# Substitutions in a minibinder against a DUF3597 protein

Target, a DUF3597 domain-containing protein from Pseudomonadota: MGIFSSIWNKITGHKPKAAPQPTPAPSAQPAPGAAPAPTPALPPVDVEAVLSDLAASKGGGGNWRTSIVDLLKLLDLDSSLAARKELAEELNVHAGEHGSAEQNIALSKAVWKKLAENGGQVPASLRD

Starting binder, 64 residues: GIKEKDLKNALEDAKYILEKKVGSVSSASEDQIQATAEEVASDWFQGEDVKEGAALLKEKLMNS

A model of the two together, with the target as the first chain:
């Protein structure tokens, strides 16, 4: 099981106290046929809400939205250089030297993009 | 506060970056060590801890 899968499993295994809520402009989905159910077949996960609730319960998560180090620490995952090198290989992220701010920022964005691709609700500013 | 686990991991990042840029930590100038310590501390620490973390990283890199 890869490091990204561990991130996804931690997020999807944590239940925020409030149910996920639609944003102010939810799209109606005309499904031209049954959309394939995402795996797992669950409502979209509000990743920001889950992580915000987790950060509050731990007394803060630092800059978990923009820092891969803080995100990994928040999820109780290995945040070491070796783990981030492995994650970079999984996500094909090569923005700078491992451990540099440039590489860590790129890793964070790649994780957010991948979370969105797996069916998580992620603010557009974090994906781009 | 600064946790020792975070400082250890941050130091590993800083050493790796310096080794890639300069070839070894012992060959790095004080200015290179300071810049790397500040960059890494901004990733690992928050608020007032950033300055303290950068200083601790610099001290450990200078003494390596």
């Amino acid at each position: 099981m890869g490091i990204f899968s561990s991130i996804w499993n931690k997020i999807t295994g944590h239940k925020p106290k409030a149910a996920p809520q639609p944003t102010p402009a939810p799209s109606a989905q005309p499904a031209p046929g049954a959309a394939p159910a995402p795996t797992p077949a669950l409502p979209p996960v509000d990743v920001e809400a889950v992580l915000s609730d987790l950060a509050a319960s731990k007394g803060g998560g630092g800059n978990w939205r923009t820092s891969i180090v803080d995100l990994l620490k928040l999820l109780d995952l290995d945040s070491s250089l070796a783990a981030r090198k492995e994650l970079a290989e999984e996500l094909n992220v090569h923005a700078g030297e491992h451990g540099s701010a440039e590489q860590n920022i790129a890793l964070s964005k790649a994780v957010w993009k991948k979370l969105a691709e797996n069916g998580g609700q992620v603010p557009a500013s974090l994906r781009d | 506060g600064i946790k020792e686990k975070d400082l250890k991991n941050a130091l590993e990042d800083a050493k790796y970056i310096l080794e890639k840029k300069v070839g070894s930590v012992s060959s790095a100038s004080e200015d290179q060590i300071q810049a790397t310590a500040e960059e890494v501390a901004s990733d690992w620490f928050q608020g007032e801890d950033v300055k303290e973390g950068a200083a601790l990283l610099k001290e450990k890199l200078m003494n390596s």

The binder meets the target with two helices and a loop. On helix 1, D6 and D13 form salt bridges with target K73 and R84, while E12, Y16, I17 and K20 cover target L81 and the E97–S100 loop. On helix 2, E39 and D43 sit against target A101, and W44 against target V69 and S79. In the following loop, Q46 reaches target G62 and D70.

All structures and changes in binding described here are computed, not measured. Each variant is made from the running best and compared with it.

## E39Y and D43L

What happens when two acids on helix 2 become tyrosine and leucine?

Result: Predicted binding is sharply reduced. E39 hydrogen-bonds to the backbone of target A101, and D43 to target N104, whereas the variant cannot be placed reliably. Larger, less polar side chains may suit this patch poorly. The starting design remains the running best.

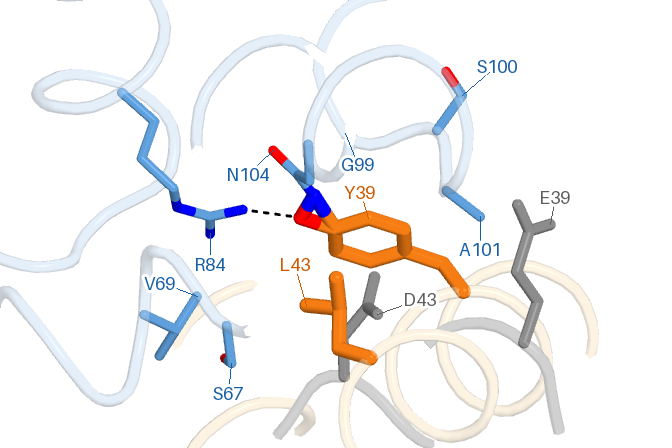
E39Y and D43L near target A101 and N104, with old side chains gray, new ones orange and target residues blue. Here and below, any dashes link polar atoms that lie close in one sampled model; the text follows the consensus of the predictions, so the two can differ.

## I17L and D43Q

How does the binder fare with leucine at 17 and a neutral amide at 43?

Result: Predicted affinity increases. L17 keeps the isoleucine's contacts with target G99 and S100 and adds E97, while Q43 preserves the contact with target A101 and hydrogen bond to N104. Binder Y16 gains a hydrogen bond to target E97, and binder D13 loses contact with target G99. Leucine may fit the loop better, but either substitution could be responsible. Both are carried forward.

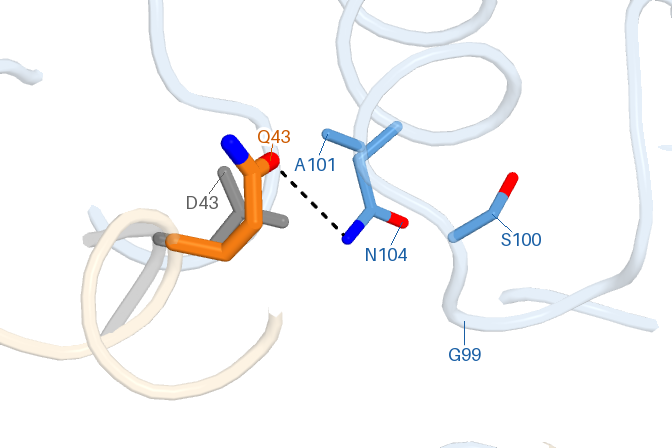
D43Q beside target A101 and N104.

## D13E and Y16N

What follows from lengthening the acid at 13 and replacing the ring at 16 with an amide?

Result: The modelled interface deteriorates badly, and the pair is dropped. In the running best, D13 pairs with target R84, and Y16 lies against target L81, K85, E97 and H98. The variant has no dependable placement, perhaps because the salt bridge needs a particular reach or asparagine covers too little surface.

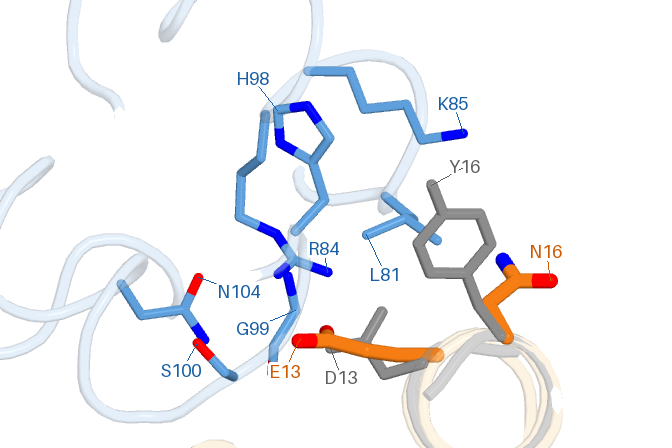
D13E and Y16N laid onto the earlier design's pose, near target L81, R84 and H98.

## L17T and E39H

What do threonine at 17 and histidine at 39 do?

Result: They are predicted to weaken binding greatly and are not kept. L17 rests on the target's E97–S100 loop and E39 bonds to the backbone of target A101, but where their replacements sit is uncertain. Threonine offers less nonpolar surface, and histidine may not reproduce the carboxylate's hydrogen bond.

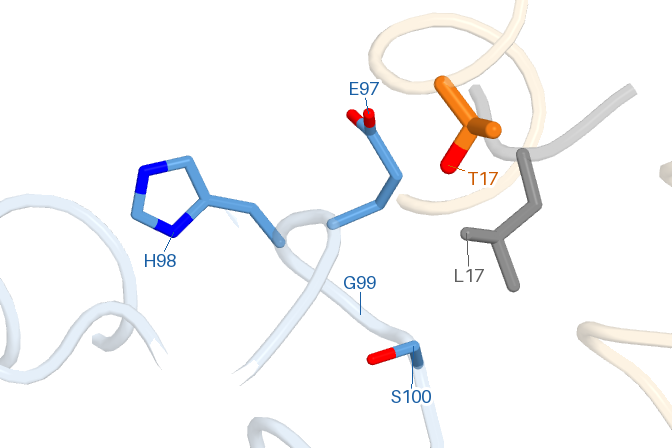
L17T beside target E97, G99 and S100.

## D13E and W44M

How does glutamate at 13 perform alongside methionine at 44?

Result: Predicted affinity decreases steeply, so neither is retained. No reliable arrangement of the complex emerges. Flexible methionine may fail to replace the broad tryptophan ring against target V69 and S79, although D13E could also disturb the salt bridge to target R84.

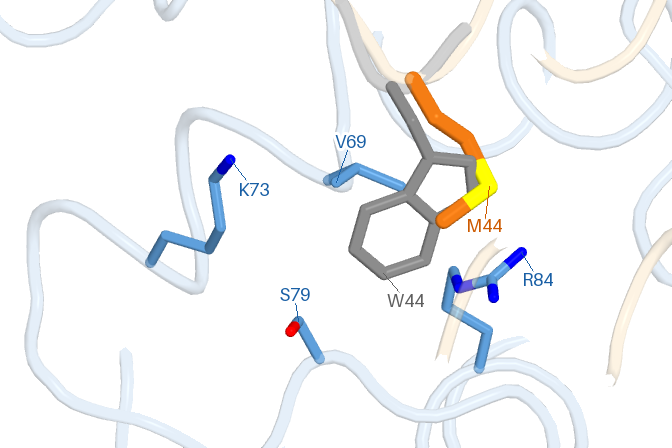
W44M superimposed on the earlier design's pose, near target V69 and S79.

## D6N and E39D

What if the acid at 6 is neutralized and the one at 39 shortened?

Result: Predicted binding is essentially unchanged, and the running best stands. N6 touches target K73 without the salt bridge, and D39 only grazes target A101, losing the backbone hydrogen bond. New contacts may compensate: binder N9 meets target S80, binder Q43 bonds to the backbone of target G99, and the backbone of binder W44 bonds to target K73.

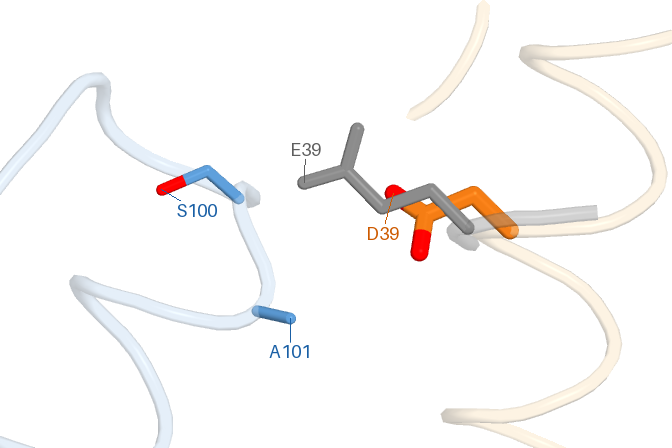
E39D beside target S100 and A101.

## L17Y and K20E

How does helix 1 respond to a ring at 17 and a reversed charge at 20?

Result: The pair is predicted to impair binding severely and is discarded. Y17 lacks the leucine's contact with target G99. E20 hardly reaches target E97, where K20 rested, and binder Y16 loses its packing and hydrogen bond there too. Charge repulsion or crowding by the new ring could explain this.

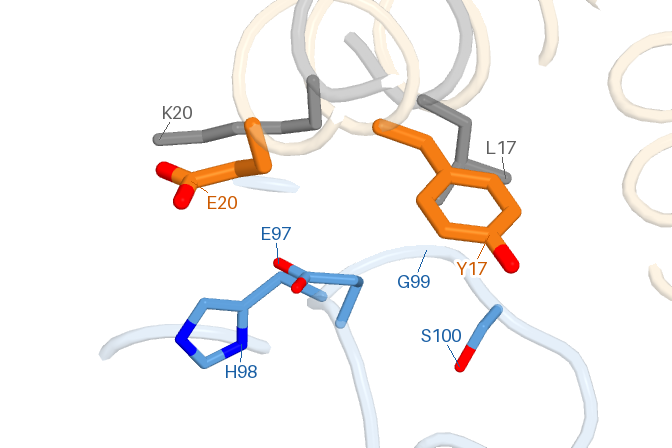
L17Y and K20E along target E97–S100.

## Q46H and K60I

What comes of histidine in the loop and isoleucine on helix 3?

Result: The modelled interface improves, and both substitutions join the running best. H46 keeps the glutamine's hydrogen bond to target D70, adds one to target N63 and lies against target G62. Position 60 has no lasting target contact before or after, so histidine is the likelier cause, though it is not tested alone.

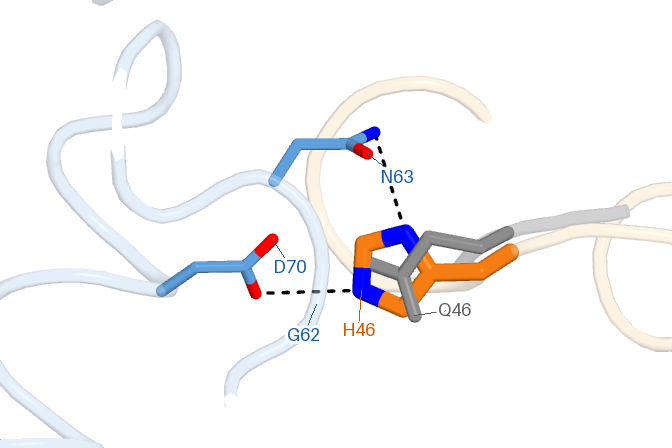
Q46H beside target G62, N63 and D70.

## D13S and Q43V

What is the effect of serine at 13 with valine at 43?

Result: Predicted binding is greatly reduced. S13 hydrogen-bonds to target R84 but cannot form a salt bridge. V43 touches target V69, A101 and N104, yet lacks the glutamine's hydrogen bond to N104. Extra packing apparently cannot replace these polar interactions, and the pair is set aside.

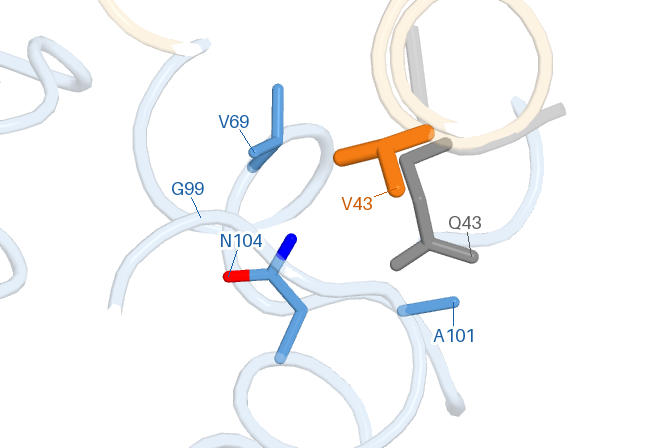
Q43V among target V69, A101 and N104.

## K51R

Does exchanging lysine for arginine on helix 3 matter?

Result: Predicted affinity stays about the same. Both side chains are positive, and neither makes sustained contact with the target. K51 stays.

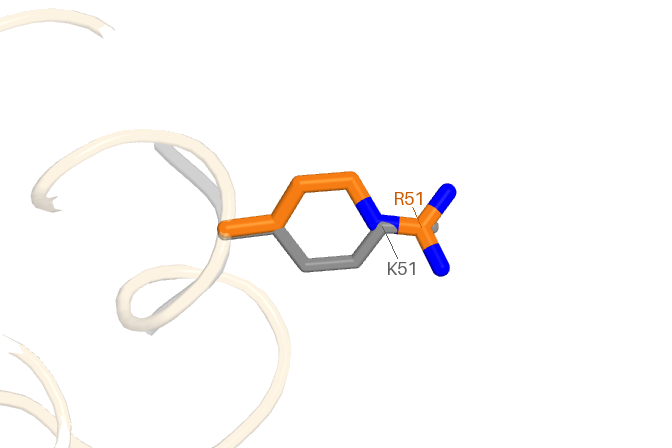
K51R, with no target residue close enough to draw.

## H46F

How does phenylalanine compare with histidine in the loop?

Result: It is predicted to weaken binding, so H46 remains. F46 leans on target N63 but gives up the contact with target G62 and the hydrogen bonds to N63 and D70. Its ring has no polar atoms, suggesting that aromatic bulk alone is insufficient here.

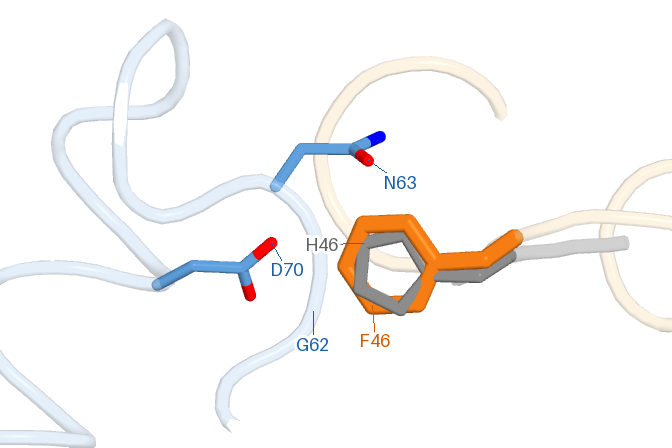
H46F near target G62, N63 and D70.

## Y16L

What changes when leucine takes the place of tyrosine on helix 1?

Result: Predicted affinity decreases, and Y16 is kept. L16 still touches target L81 and H98 but loses K85 and E97, including the hydrogen bond. Binder L17 also loses target E97. Tyrosine's longer reach and hydroxyl probably help it span the target's helix and loop.

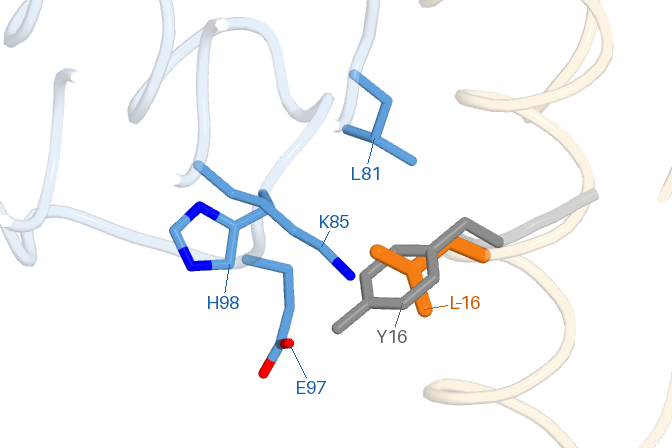
Y16L among target L81, K85, E97 and H98.

## D13S and Y16V

What happens with smaller side chains at both 13 and 16?

Result: The modelled interface deteriorates sharply, and the variant is dropped. Its position on the target is unresolved. Serine lacks the charge that pairs with target R84, and valine is probably too short to stretch from target L81 to E97.

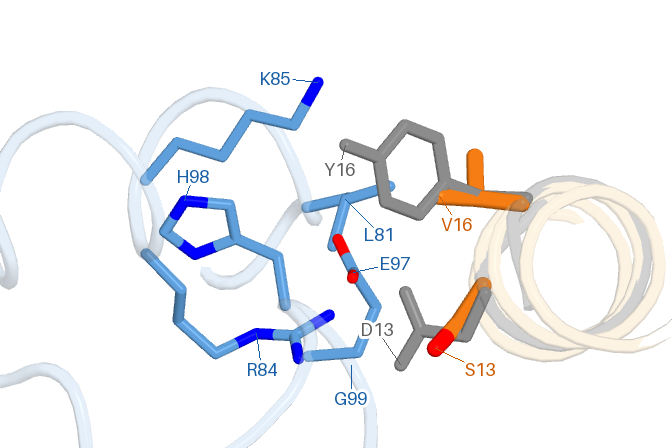
D13S and Y16V laid onto the earlier design's pose, near target L81, R84 and E97.

## H46Y

How does a ring bearing a hydroxyl fare at 46?

Result: Predicted binding is reduced, leaving H46 in place. Y46 contacts target G62, N63 and D70 and keeps a hydrogen bond to D70, but not to N63. Together with H46F, this suggests that the site prefers histidine's smaller polar ring.

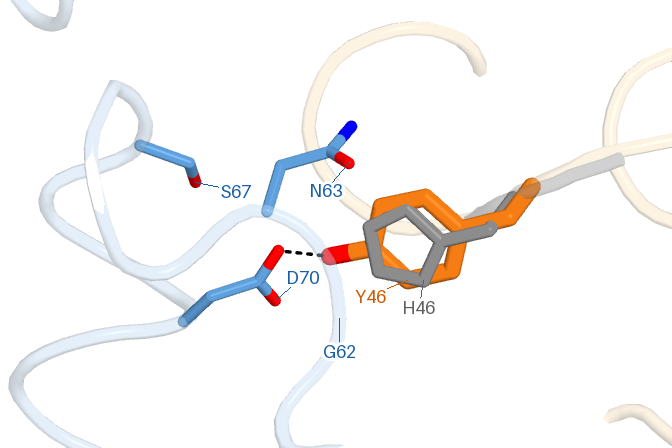
H46Y beside target G62, N63, S67 and D70.

## G1S

What does serine do at the binder's N terminus?

Result: It is predicted to strengthen binding and is carried forward. Neither glycine nor serine here touches the target consistently, so the contacts do not explain the gain.

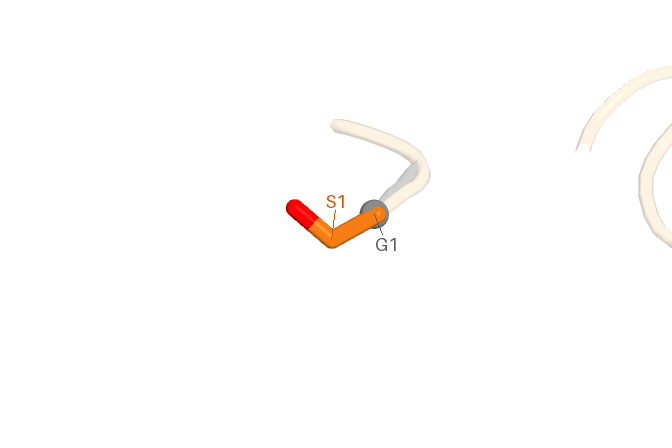
G1S, with no target residue near enough to show.

## L17M and E39D

What if methionine at 17 accompanies the shorter acid at 39?

Result: The pair is predicted to impair binding and is not adopted. M17 keeps target G99 and S100 but loses E97, and D39 loses the backbone bond to target A101. New contacts from binder Q43 and W44 apparently fall short of compensating. E39D is tolerated alongside D6N, which points toward methionine without isolating it.

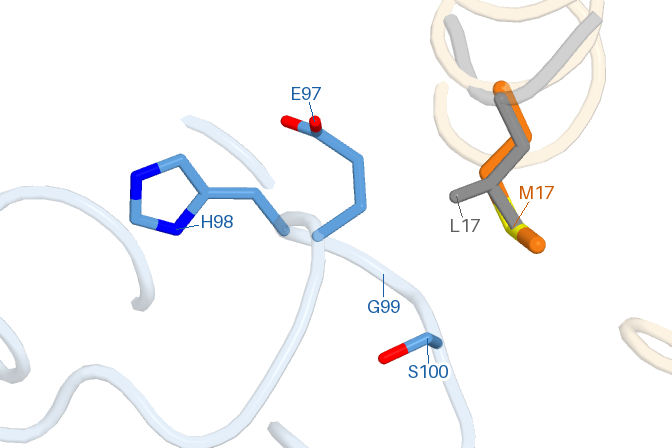
L17M beside target E97, G99 and S100.

## Q43H and W44D

How does helix 2 take histidine at 43 and aspartate at 44?

Result: Predicted affinity decreases greatly, and the running best stands. The variant cannot be positioned with confidence. A small acid seems a poor replacement for tryptophan against nonpolar target V69, and histidine may miss the glutamine's hydrogen bond to target N104.

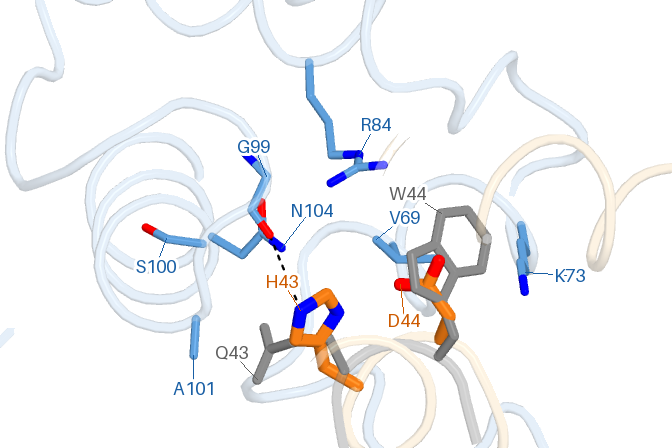
Q43H and W44D near target V69, A101 and N104.

## V22A and E48A

What do alanines at 22 on helix 1 and 48 on helix 3 bring?

Result: Predicted binding is improved, and both are carried forward. Neither position holds a steady target contact before or after. Binder D6 loses some packing against target K73 while keeping its salt bridge. Alanine generally favors helices, but the contacts leave this gain unexplained.

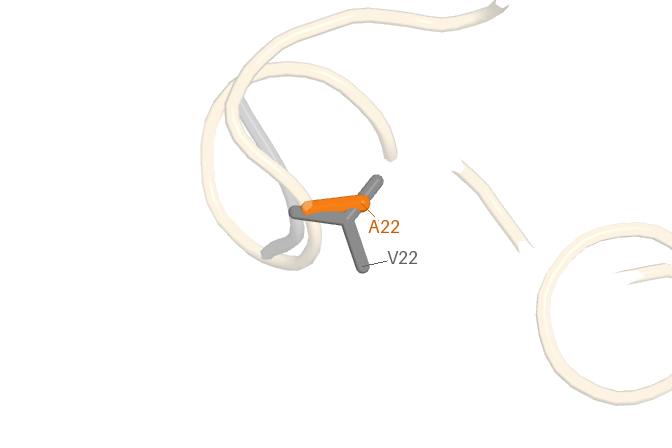
V22A, with no target residue within drawing range.

## N9D and E39P

What follows from an acid at 9 and proline at 39?

Result: These substitutions are predicted to weaken binding severely, and neither is kept. N9 brushes target S79 and S80, and D9 only S79. P39 loses the glutamate's contacts with target S100 and A101, including the backbone hydrogen bond. Proline may also distort helix 2.

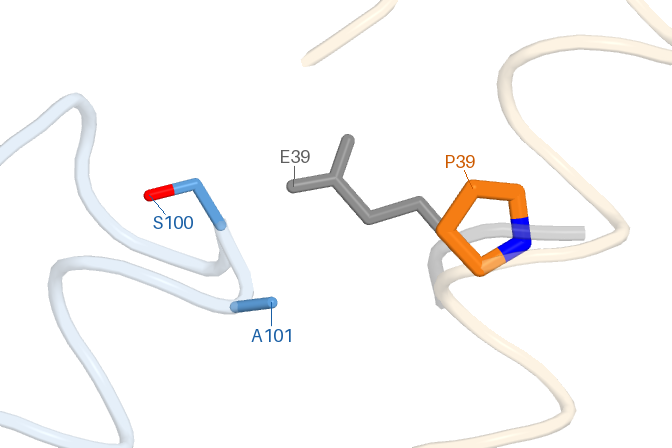
E39P beside target S100 and A101.

## The final design

The best design overall carries G1S, I17L, V22A, D43Q, Q46H, E48A and K60I. Its predicted binding is greatly improved over the start, and its interface is modelled with confidence.

Final sequence: SIKEKDLKNALEDAKYLLEKKAGSVSSASEDQIQATAEEVASQWFHGADVKEGAALLKEILMNS

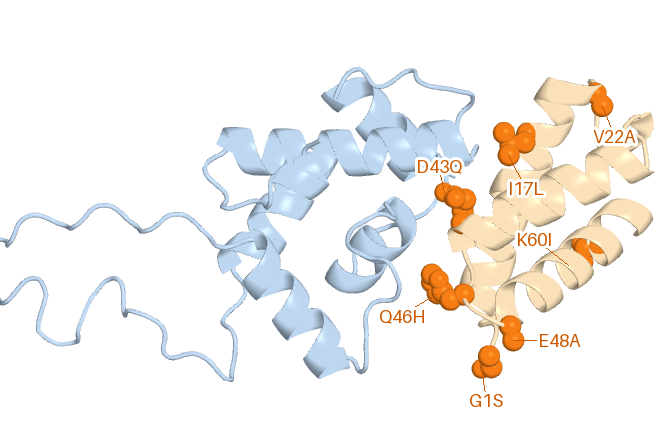
The final complex, with the target pale blue, the binder pale orange and side chains that differ from the start as orange spheres.

## What this target wants from a binder

On helix 1, the predictions favor aspartate at 13 to pair with target R84, tyrosine at 16 to span target L81, K85, E97 and H98, and leucine at 17 against the target's E97–S100 loop. Binder E12 and K20 flank this patch. The salt bridge from binder D6 to target K73 appears less essential.

On helix 2, they favor an acid at 39 near target A101, glutamine at 43 to hydrogen-bond with target N104, and tryptophan at 44 over target V69 and S79. At 46, histidine suits target G62 and D70; its bond to target N63 does not persist in the final model.

The predictions argue against smaller side chains at 16 and larger rings at 46, the two interface positions tested singly. Paired substitutions give less direct warnings against lengthening or neutralizing D13, placing an acid opposite target E97, putting proline or a ring at 39, making 43 nonpolar, or replacing W44. Positions away from the interface also deserve attention, since some raise predicted affinity without any steady target contact.